# Side-chain replacements in a nanobody against an abalone PI3K regulatory subunit

A surface that mixes aromatic rings and leucines with hydroxyl, amide and carboxylate groups poses a double problem: a binder has to cover the nonpolar parts without leaving buried polar groups unpaired. Here that surface spans helices and loops of phosphatidylinositol 3-kinase regulatory subunit gamma-like isoform X1 from Haliotis, possibly a single domain of it. The binder is a 120-residue nanobody. None of these designs has been made or assayed; all structures and binding effects are computed.

Target sequence: MHANGVKSSDDNMSDSHSYWAAIYYNSSNRDKANDIIRQLAEDGVFLVRDGTQGDKVLVVYADNKPRKFRIENVQGKYCLESNHEVVYSSVEELLHYYYTTFLPHYNVYLTTPFQLHPRFSSDMMW

Starting nanobody: QVQLQESGGGLVQAGGSLRLSCAASGSTFNIDLMGWYRQAPGKQRELVAAINSDGKPDYANSVKGRFTISRDNAANTVYLQMNSLKPEDTAVYYCNVFKISSGLQRTDYWGQGTQVTVSS

Predicted starting complex, target first:
Amino acid sequence: MHANGVKSSDDNMSDSHSYWAAIYYNSSNRDKANDIIRQLAEDGVFLVRDGTQGDKVLVVYADNKPRKFRIENVQGKYCLESNHEVVYSSVEELLHYYYTTFLPHYNVYLTTPFQLHPRFSSDMMW
Amino acid sequence: QVQLQESGGGLVQAGGSLRLSCAASGSTFNIDLMGWYRQAPGKQRELVAAINSDGKPDYANSVKGRFTISRDNAANTVYLQMNSLKPEDTAVYYCNVFKISSGLQRTDYWGQGTQVTVSS
């Protein structure tokens, strides 16, 4: 479920809700989320899904398989569990930081929201 | 739009050195990260090194200690000094930059590549 992410219209182009739509896998089927990323098989391709404890999980292709990064939310501040020194007020801004900084433990930047990848097909989500 | 021009590739014996250059032209404001990727025949393109606008470098583990990336922000040019070259470094080397548009979308720009061949 895309619960929020709609911002004011003072952004230049598509609001952050448009970005959220491209990155969010709205399903309880976590194995399918991994399968999507595995099928795309390009370093840095990613999605965000719900975790089991109301948290969010970033799933990224790195080192030849899907890798999971728990996104913590402490009173509206977001970070990866594996890097508490980098904190942002939204998931979208947190992910933008990792376009230019290696993910923890992997020499991979985020690159492509899964739904914008040229080989993505909605059939993959079933 | 951004255009990238690589130079400095060539043939070199193992243990030798090469220096690659990549000049960015066009709409070059707001380019944060400039980098080098390489692709050997039959392999996926892989990151070699990248450097942000503050001069912080990142390296693939296979090149750490042998390659040095540097950047001239005024010239919008990135350099890759490649020392202690090995046959395994043989590949086409591509320059890469990207921009983040409104809405946080990423757009990548690639050079046409320069061949590096390391003979044993």

Numbering runs sequentially along each chain, not by an antibody scheme. At the start, the binder's Leu33, Leu47, Ala50 and Asp58 gather around the target's Tyr109, while CDR3 lies against the helix bearing the target's Glu92, His96 and Tyr99. Each mutant is built from the running best and compared with it.

## Mutant 1

Valine in place of Ile100 and arginine in place of Ser102, both in CDR3, are predicted to boost affinity. Valine keeps isoleucine's packing on the target's His96 and Tyr99. Binder position 102 trades a faint touch on the target's Asn12 to Ser14 for one on Glu92. The pose shifts, and the binder's Gly103 and Leu104 gain backbone hydrogen bonds to the target's Glu92 and Tyr99, respectively, although the binder's Arg106 loses one. The two effects cannot be separated, and the pair becomes the running best.

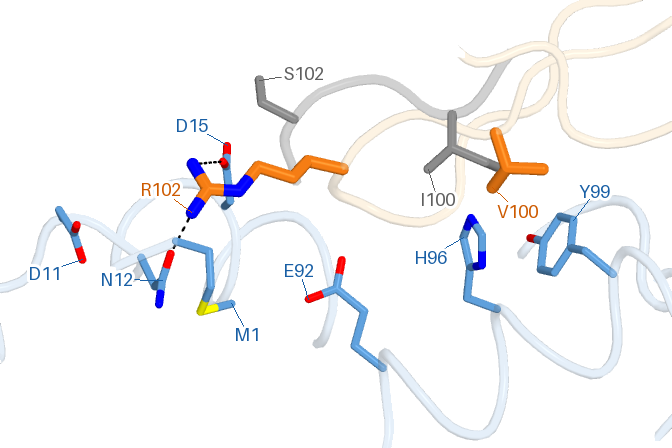
Valine in place of Ile100 and arginine in place of Ser102, with old side chains gray, new ones orange and target residues, including Glu92, His96 and Tyr99, blue. Only one of the repeated predictions is pictured each time, with dashes for its possible hydrogen bonds; the description keeps to bonds found in a majority of the models.

## Mutant 2

Tyrosine in place of Val100 in CDR3 is predicted to be highly unfavorable for binding. Valine rests against the target's His96 and Tyr99, whereas the mutant yields no reliable binding geometry. A space that accepts valine or isoleucine may be too tight for a ring, though no contacts are available to check this. Valine stays.

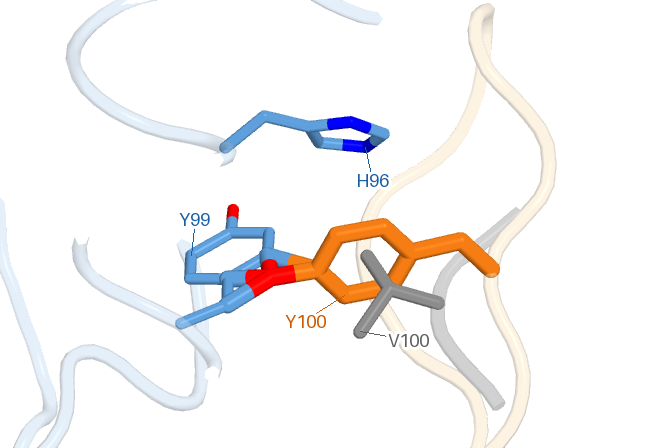
Tyrosine in place of Val100, with the target's His96 and Tyr99.

## Mutant 3

If leucine is put in place of Asp58 in CDR2, binding is likely to be far poorer. Aspartate lies against the target's Phe102 and Tyr109 and hydrogen-bonds to the latter, which a leucine side chain cannot do. That loss is a plausible cause, but the mutant's placement is too uncertain to inspect. Aspartate stays.

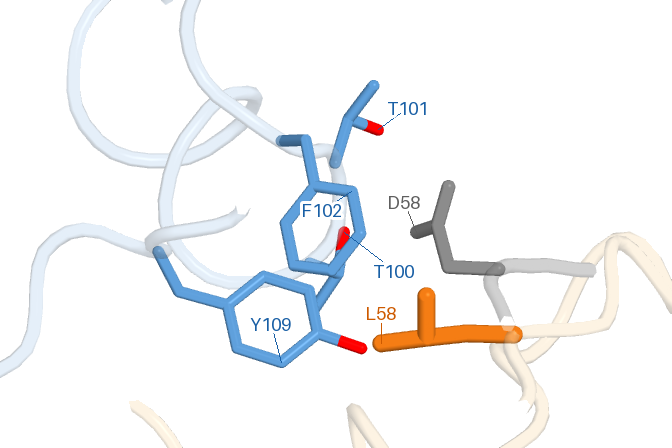
Leucine in place of Asp58, with the target's Phe102 and Tyr109.

## Mutant 4

Glutamine in place of Gly103 in CDR3 boosts predicted affinity. Glycine's backbone bond to the target's Glu92 gives way to glancing contact with Ser18, Tyr19 and Pro113. The gains lie elsewhere: the binder's Asp32 hydrogen-bonds to the target's His96, its Lys56 meets the target's Thr101, and its Asp58 bonds to the backbone of the target's Phe102. Replacing flexible glycine may help seat the whole binder. This mutant becomes the running best.

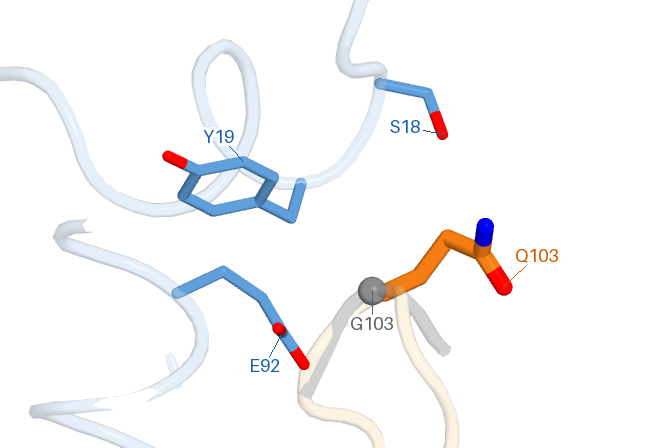
Glutamine in place of Gly103, with the target's Ser18, Tyr19 and Glu92.

## Mutant 5

Isoleucine in place of Gln105 in CDR3 is predicted to be unfavorable for binding. Glutamine has no persistent partner, and isoleucine only grazes the target's Leu116. The pose moves, and although the binder's Arg106 recovers a bond to the backbone of the target's Leu110, the contacts just gained by the binder's Asp32, Lys56 and Asp58 disappear. The added hydrophobicity seems to buy little, and glutamine stays.

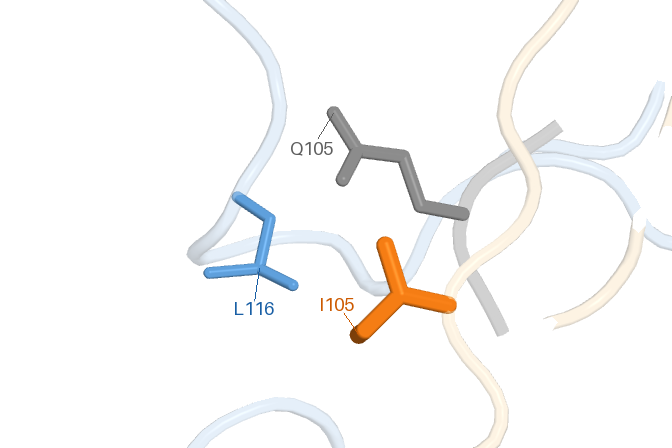
Isoleucine in place of Gln105, with the target's Leu116.

## Mutant 6

With phenylalanine in place of Leu104 in CDR3, binding is expected to be far poorer. Leucine nestles among the target's Tyr19, Glu92, Leu95, His96 and Tyr99. Phenylalanine keeps the backbone bond to Tyr99 but packs only against Tyr19 and His96, and the binder's Asp32 loses its hydrogen bond. A flat ring apparently fits this hollow less well than a branched chain. Leucine stays.

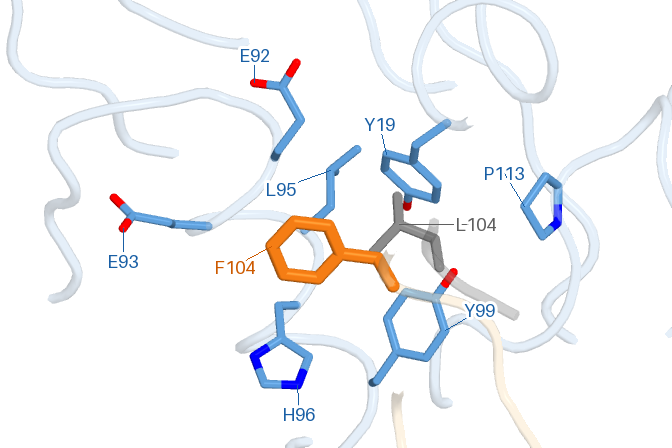
Phenylalanine in place of Leu104, with the target's Tyr19, Glu92, Leu95, His96 and Tyr99.

## Mutant 7

Threonine in place of Asp32 in CDR1 sharply compromises predicted affinity. Aspartate's hydrogen bond to the target's His96 is exchanged for slight contact with the target's Thr100. The binder's Lys56 also leaves the target's Thr101, and its Asp58 loses the bond to the target's Phe102 backbone, so the cost may be spread across the interface. Aspartate stays.

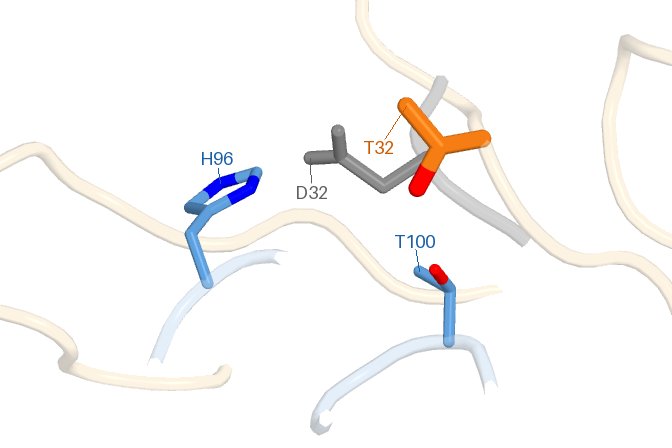
Threonine in place of Asp32, with the target's His96 and Thr100.

## Mutant 8

Leucine in place of Asp58, now on the Gln103 background, is predicted to be strongly unfavorable for binding. Leucine still covers the target's Phe102 and Tyr109, but the hydrogen bonds to both are gone, as is the bond from the binder's Asn61 to the target's Asn107. Similar bulk apparently cannot substitute for the carboxylate. The replacement is dropped.

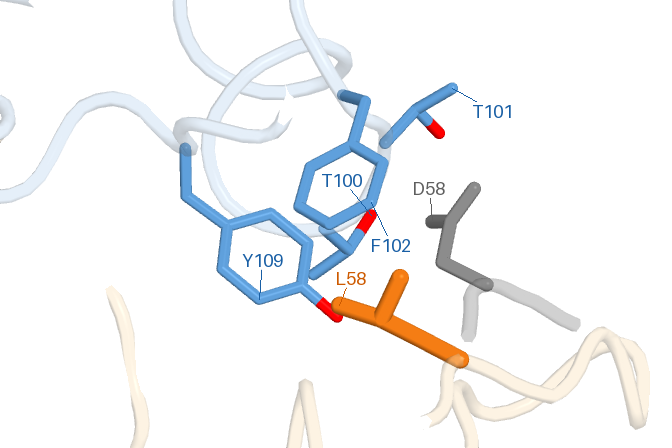
Leucine in place of Asp58, with the target's Thr101, Phe102 and Tyr109.

## Mutant 9

With arginine in place of both Asp54 in CDR2 and Phe98 in CDR3, binding is likely to be better. Where aspartate had no lasting contact, Arg54 hydrogen-bonds to the target's Tyr88. Where phenylalanine only brushed the target's Tyr99 and Thr100, Arg98 bonds to the Tyr99 backbone. Long hydrogen-bond donors may suit both places, but neither is tested alone. The binder's Asn52 gains a bond to the target's Thr101, and the binder's Val100 backbone takes over from its Asp32 in bonding to the target's His96. This pair becomes the running best.

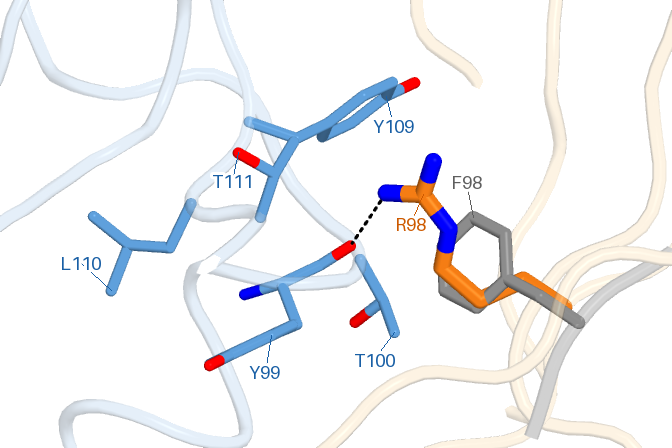
Arginine in place of Phe98, with the target's Tyr99, Thr100 and Tyr109.

## Mutant 10

Tyrosine in place of both Arg54 and Leu104 is predicted to compromise affinity severely. Tyr54 loses arginine's bond to the target's Tyr88. Tyr104 loses leucine's contact with the target's Leu95 and Tyr99, including the backbone bond. The resemblance to Phe104 points toward the ring at 104, without isolating it. Neither replacement is kept.

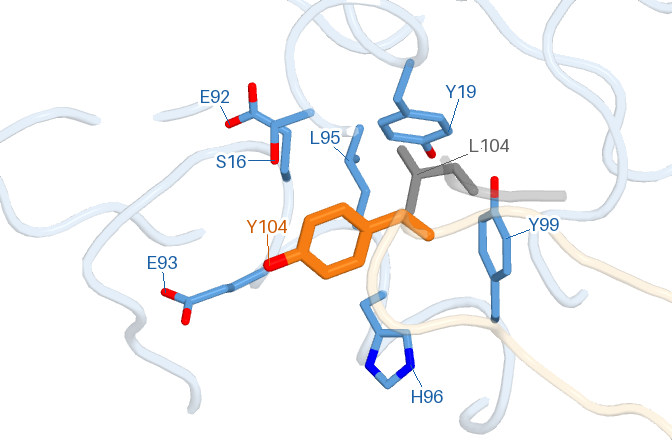
Tyrosine in place of Leu104, with the target's Tyr19, Glu92, Leu95, His96 and Tyr99.

## Mutant 11

Phenylalanine in place of Arg98 with tyrosine in place of Gln103 is, by prediction, very unfavorable for binding. Binder position 98 gives up its bond to the target's Tyr99 backbone, while Tyr103 presses on the target's Ser18, which glutamine only skims. The binder's Arg106 also loses hold of the target's Tyr99 and Thr111. Either replacement could be responsible, and both are dropped.

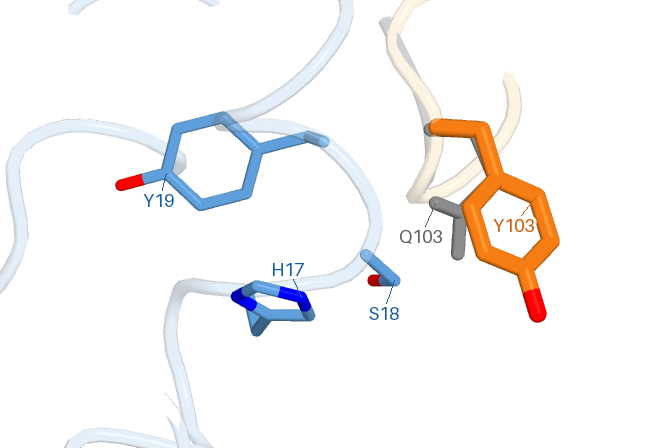
Tyrosine in place of Gln103, with the target's His17, Ser18 and Tyr19.

## Mutant 12

If phenylalanine goes in place of Leu33 in CDR1 and leucine in place of Arg102, binding is likely to be much poorer. Binder position 33 still packs against the target's Thr100 and Tyr109, and position 102 still grazes the target's Tyr19 and Glu92. These local contacts do not explain the drop, though the binder's Arg106 loses its bonds to the target's Thr111 and Thr112. The running best stands.

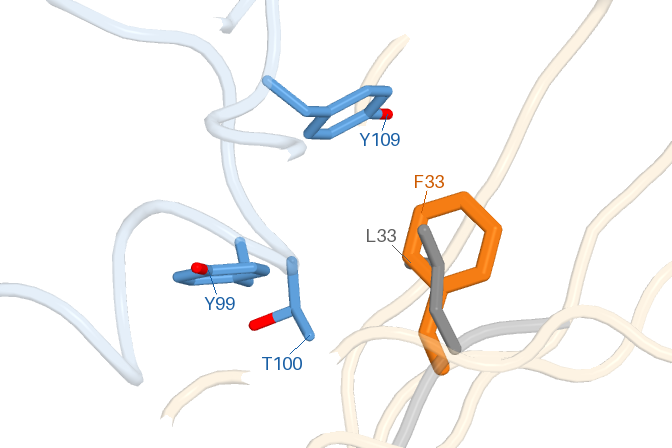
Phenylalanine in place of Leu33, with the target's Tyr99, Thr100 and Tyr109.

## Mutant 13

Glycine in place of Arg54 with aspartate in place of Gln103 is predicted to spare affinity. The bond to the target's Tyr88 disappears, and aspartate skims the target's Ser18 and Tyr19 as glutamine does. Unless the replacements offset each other, that bond contributes little. The running best is unchanged.

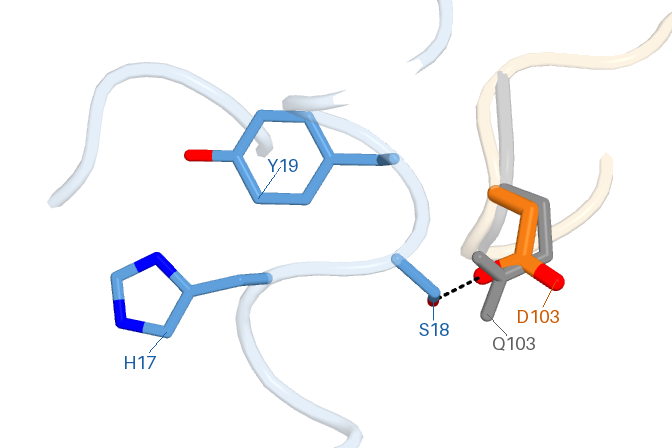
Aspartate in place of Gln103, with the target's His17, Ser18 and Tyr19.

## Mutant 14

Tyrosine in place of Arg54 with asparagine in place of Arg102 is computed to be about neutral for binding. The bond to the target's Tyr88 is again lost, and asparagine keeps arginine's light touch on the target's Tyr19 and Glu92. This tolerance strengthens the case against Tyr104 in mutant 10 and, more weakly, against Phe33 in mutant 12. Neither replacement is carried forward.

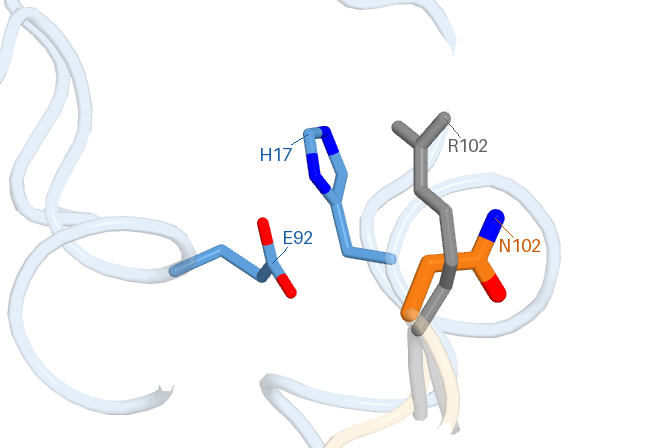
Asparagine in place of Arg102, with the target's His17 and Glu92.

## Mutant 15

With tryptophan in place of Leu104, binding is likely to be far poorer. The indole touches all of leucine's partners and also the target's Ile23, Phe46 and Pro113. However, the backbone bond from position 104 to the target's Tyr99 is lost, along with the hydrogen bonds of the binder's Arg98 and Val100. The bulk probably pushes CDR3 out of register with the helix. Leucine stays.

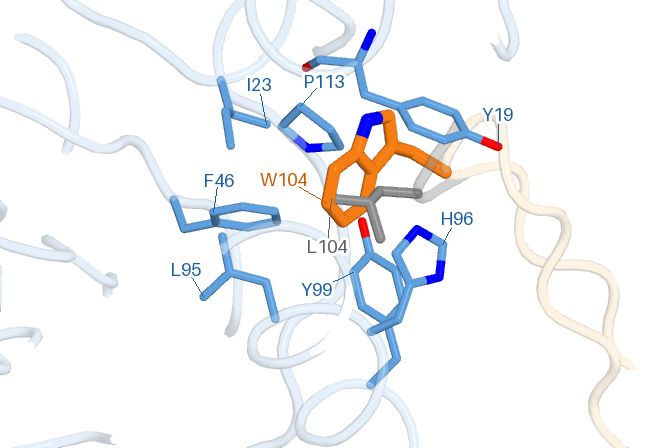
Tryptophan in place of Leu104, with the target's Tyr19, Ile23, Phe46, Leu95, Tyr99 and Pro113.

## Mutant 16

Proline in place of Tyr59 in CDR2 with threonine in place of Arg98 compromises predicted affinity. Tyrosine brushes the target's Phe102 and Asn107, and proline only Phe102. Threonine, presumably too short, loses the bond to the target's Tyr99 backbone, and the binder's Arg106 loses its bonds to the target's Thr111 and Thr112. Proline could also distort its strand, so the cause is unresolved. Both are dropped.

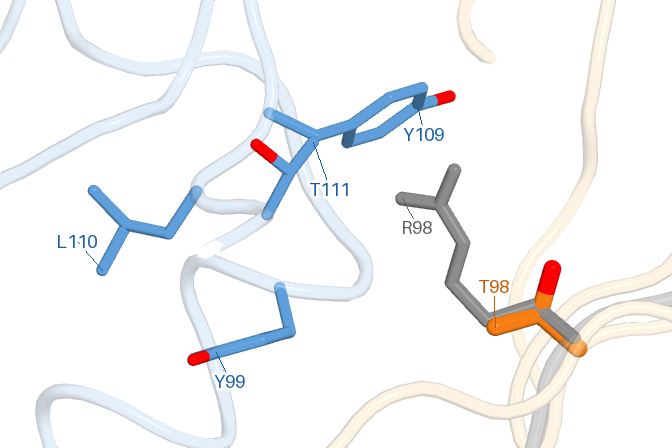
Threonine in place of Arg98, with the target's Tyr99, Tyr109 and Thr111.

## Mutant 17

Tryptophan in place of Asp58 with isoleucine in place of Gln105 is expected to be unfavorable for binding. Tryptophan packs against the target's Phe102 but loses Tyr109 and aspartate's hydrogen bonds. Isoleucine meets the target's Leu116, as glutamine now does, and the binder's Asn52 and Lys56 let go of the target's Thr101. Both positions have fared poorly when changed alone, so either may contribute. The running best stands.

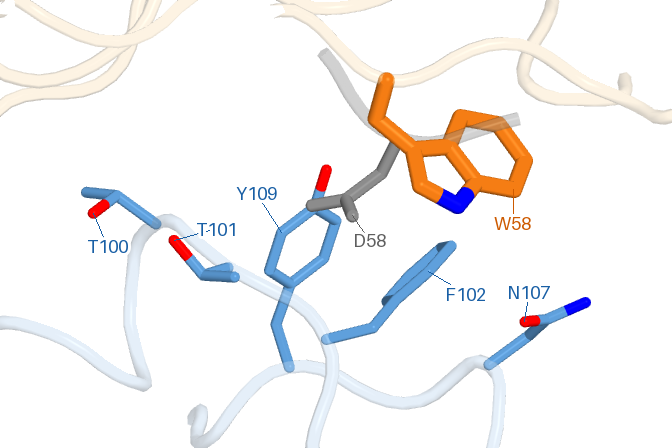
Tryptophan in place of Asp58, with the target's Thr101, Phe102 and Tyr109.

## Mutant 18

If serine is put in place of Leu104, binding is likely to be far poorer. Serine keeps contact with the target's Tyr19 and Tyr99, including the backbone bond, but no longer reaches Glu92, Leu95 or His96. New hydrogen bonds from the binder's Asn52 and Gln103 do not compensate. Since larger side chains also fare badly, this hollow seems to select for shape as well as hydrophobicity. Leucine stays.

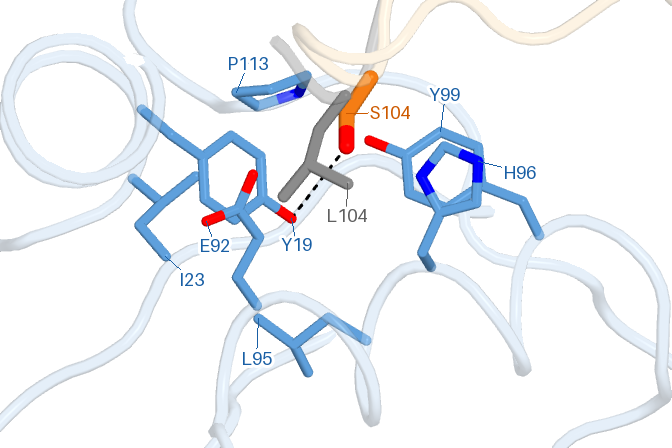
Serine in place of Leu104, with the target's Tyr19, Glu92, Leu95, His96 and Tyr99.

## The overall best design

The best design is mutant 9, which carries Arg54, Arg98, Val100, Arg102 and Gln103. It is predicted to bind far better than the starting nanobody, and its interface is modelled with confidence.

Final nanobody: QVQLQESGGGLVQAGGSLRLSCAASGSTFNIDLMGWYRQAPGKQRELVAAINSRGKPDYANSVKGRFTISRDNAANTVYLQMNSLKPEDTAVYYCNVRKVSRQLQRTDYWGQGTQVTVSS

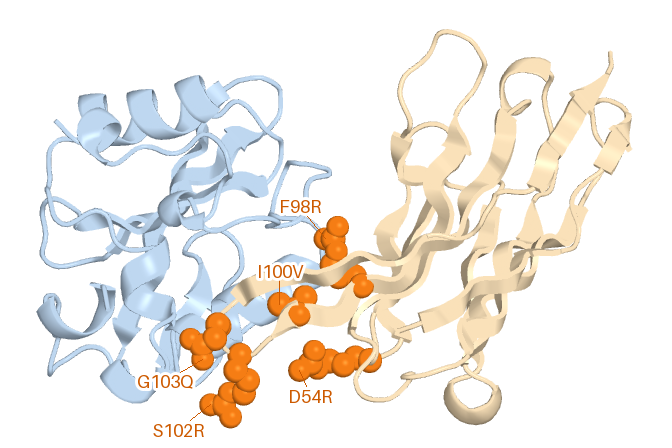
The whole final complex, with the target pale blue, the binder pale orange and side chains that differ from the start as orange spheres.

## What this target wants

Along the target's helix, the predictions favor compact, branched hydrophobic side chains: leucine at binder position 104, in the hollow formed by the target's Tyr19, Glu92, Leu95, His96 and Tyr99, and valine at binder position 100, against His96 and Tyr99. Aromatic rings at either position, and serine at 104, are best avoided. More packing does not appear to help when it costs backbone hydrogen bonds.

Around the target's Phe102 and Tyr109, the predictions favor aspartate at binder position 58, which both packs and hydrogen-bonds, with the binder's Leu33 and Leu47 providing nonpolar cover. The binder's Arg106 and Arg98 add hydrogen bonds along the target's Thr111, Thr112 and Tyr99, although Arg106 is never varied and Arg98 never alone.

At the binder's rim, the predictions favor glutamine over glycine at 103, glutamine over isoleucine at 105, and aspartate over threonine at 32. Positions 54 and 102 appear more tolerant, and are the likeliest places to vary without disturbing the modelled interface.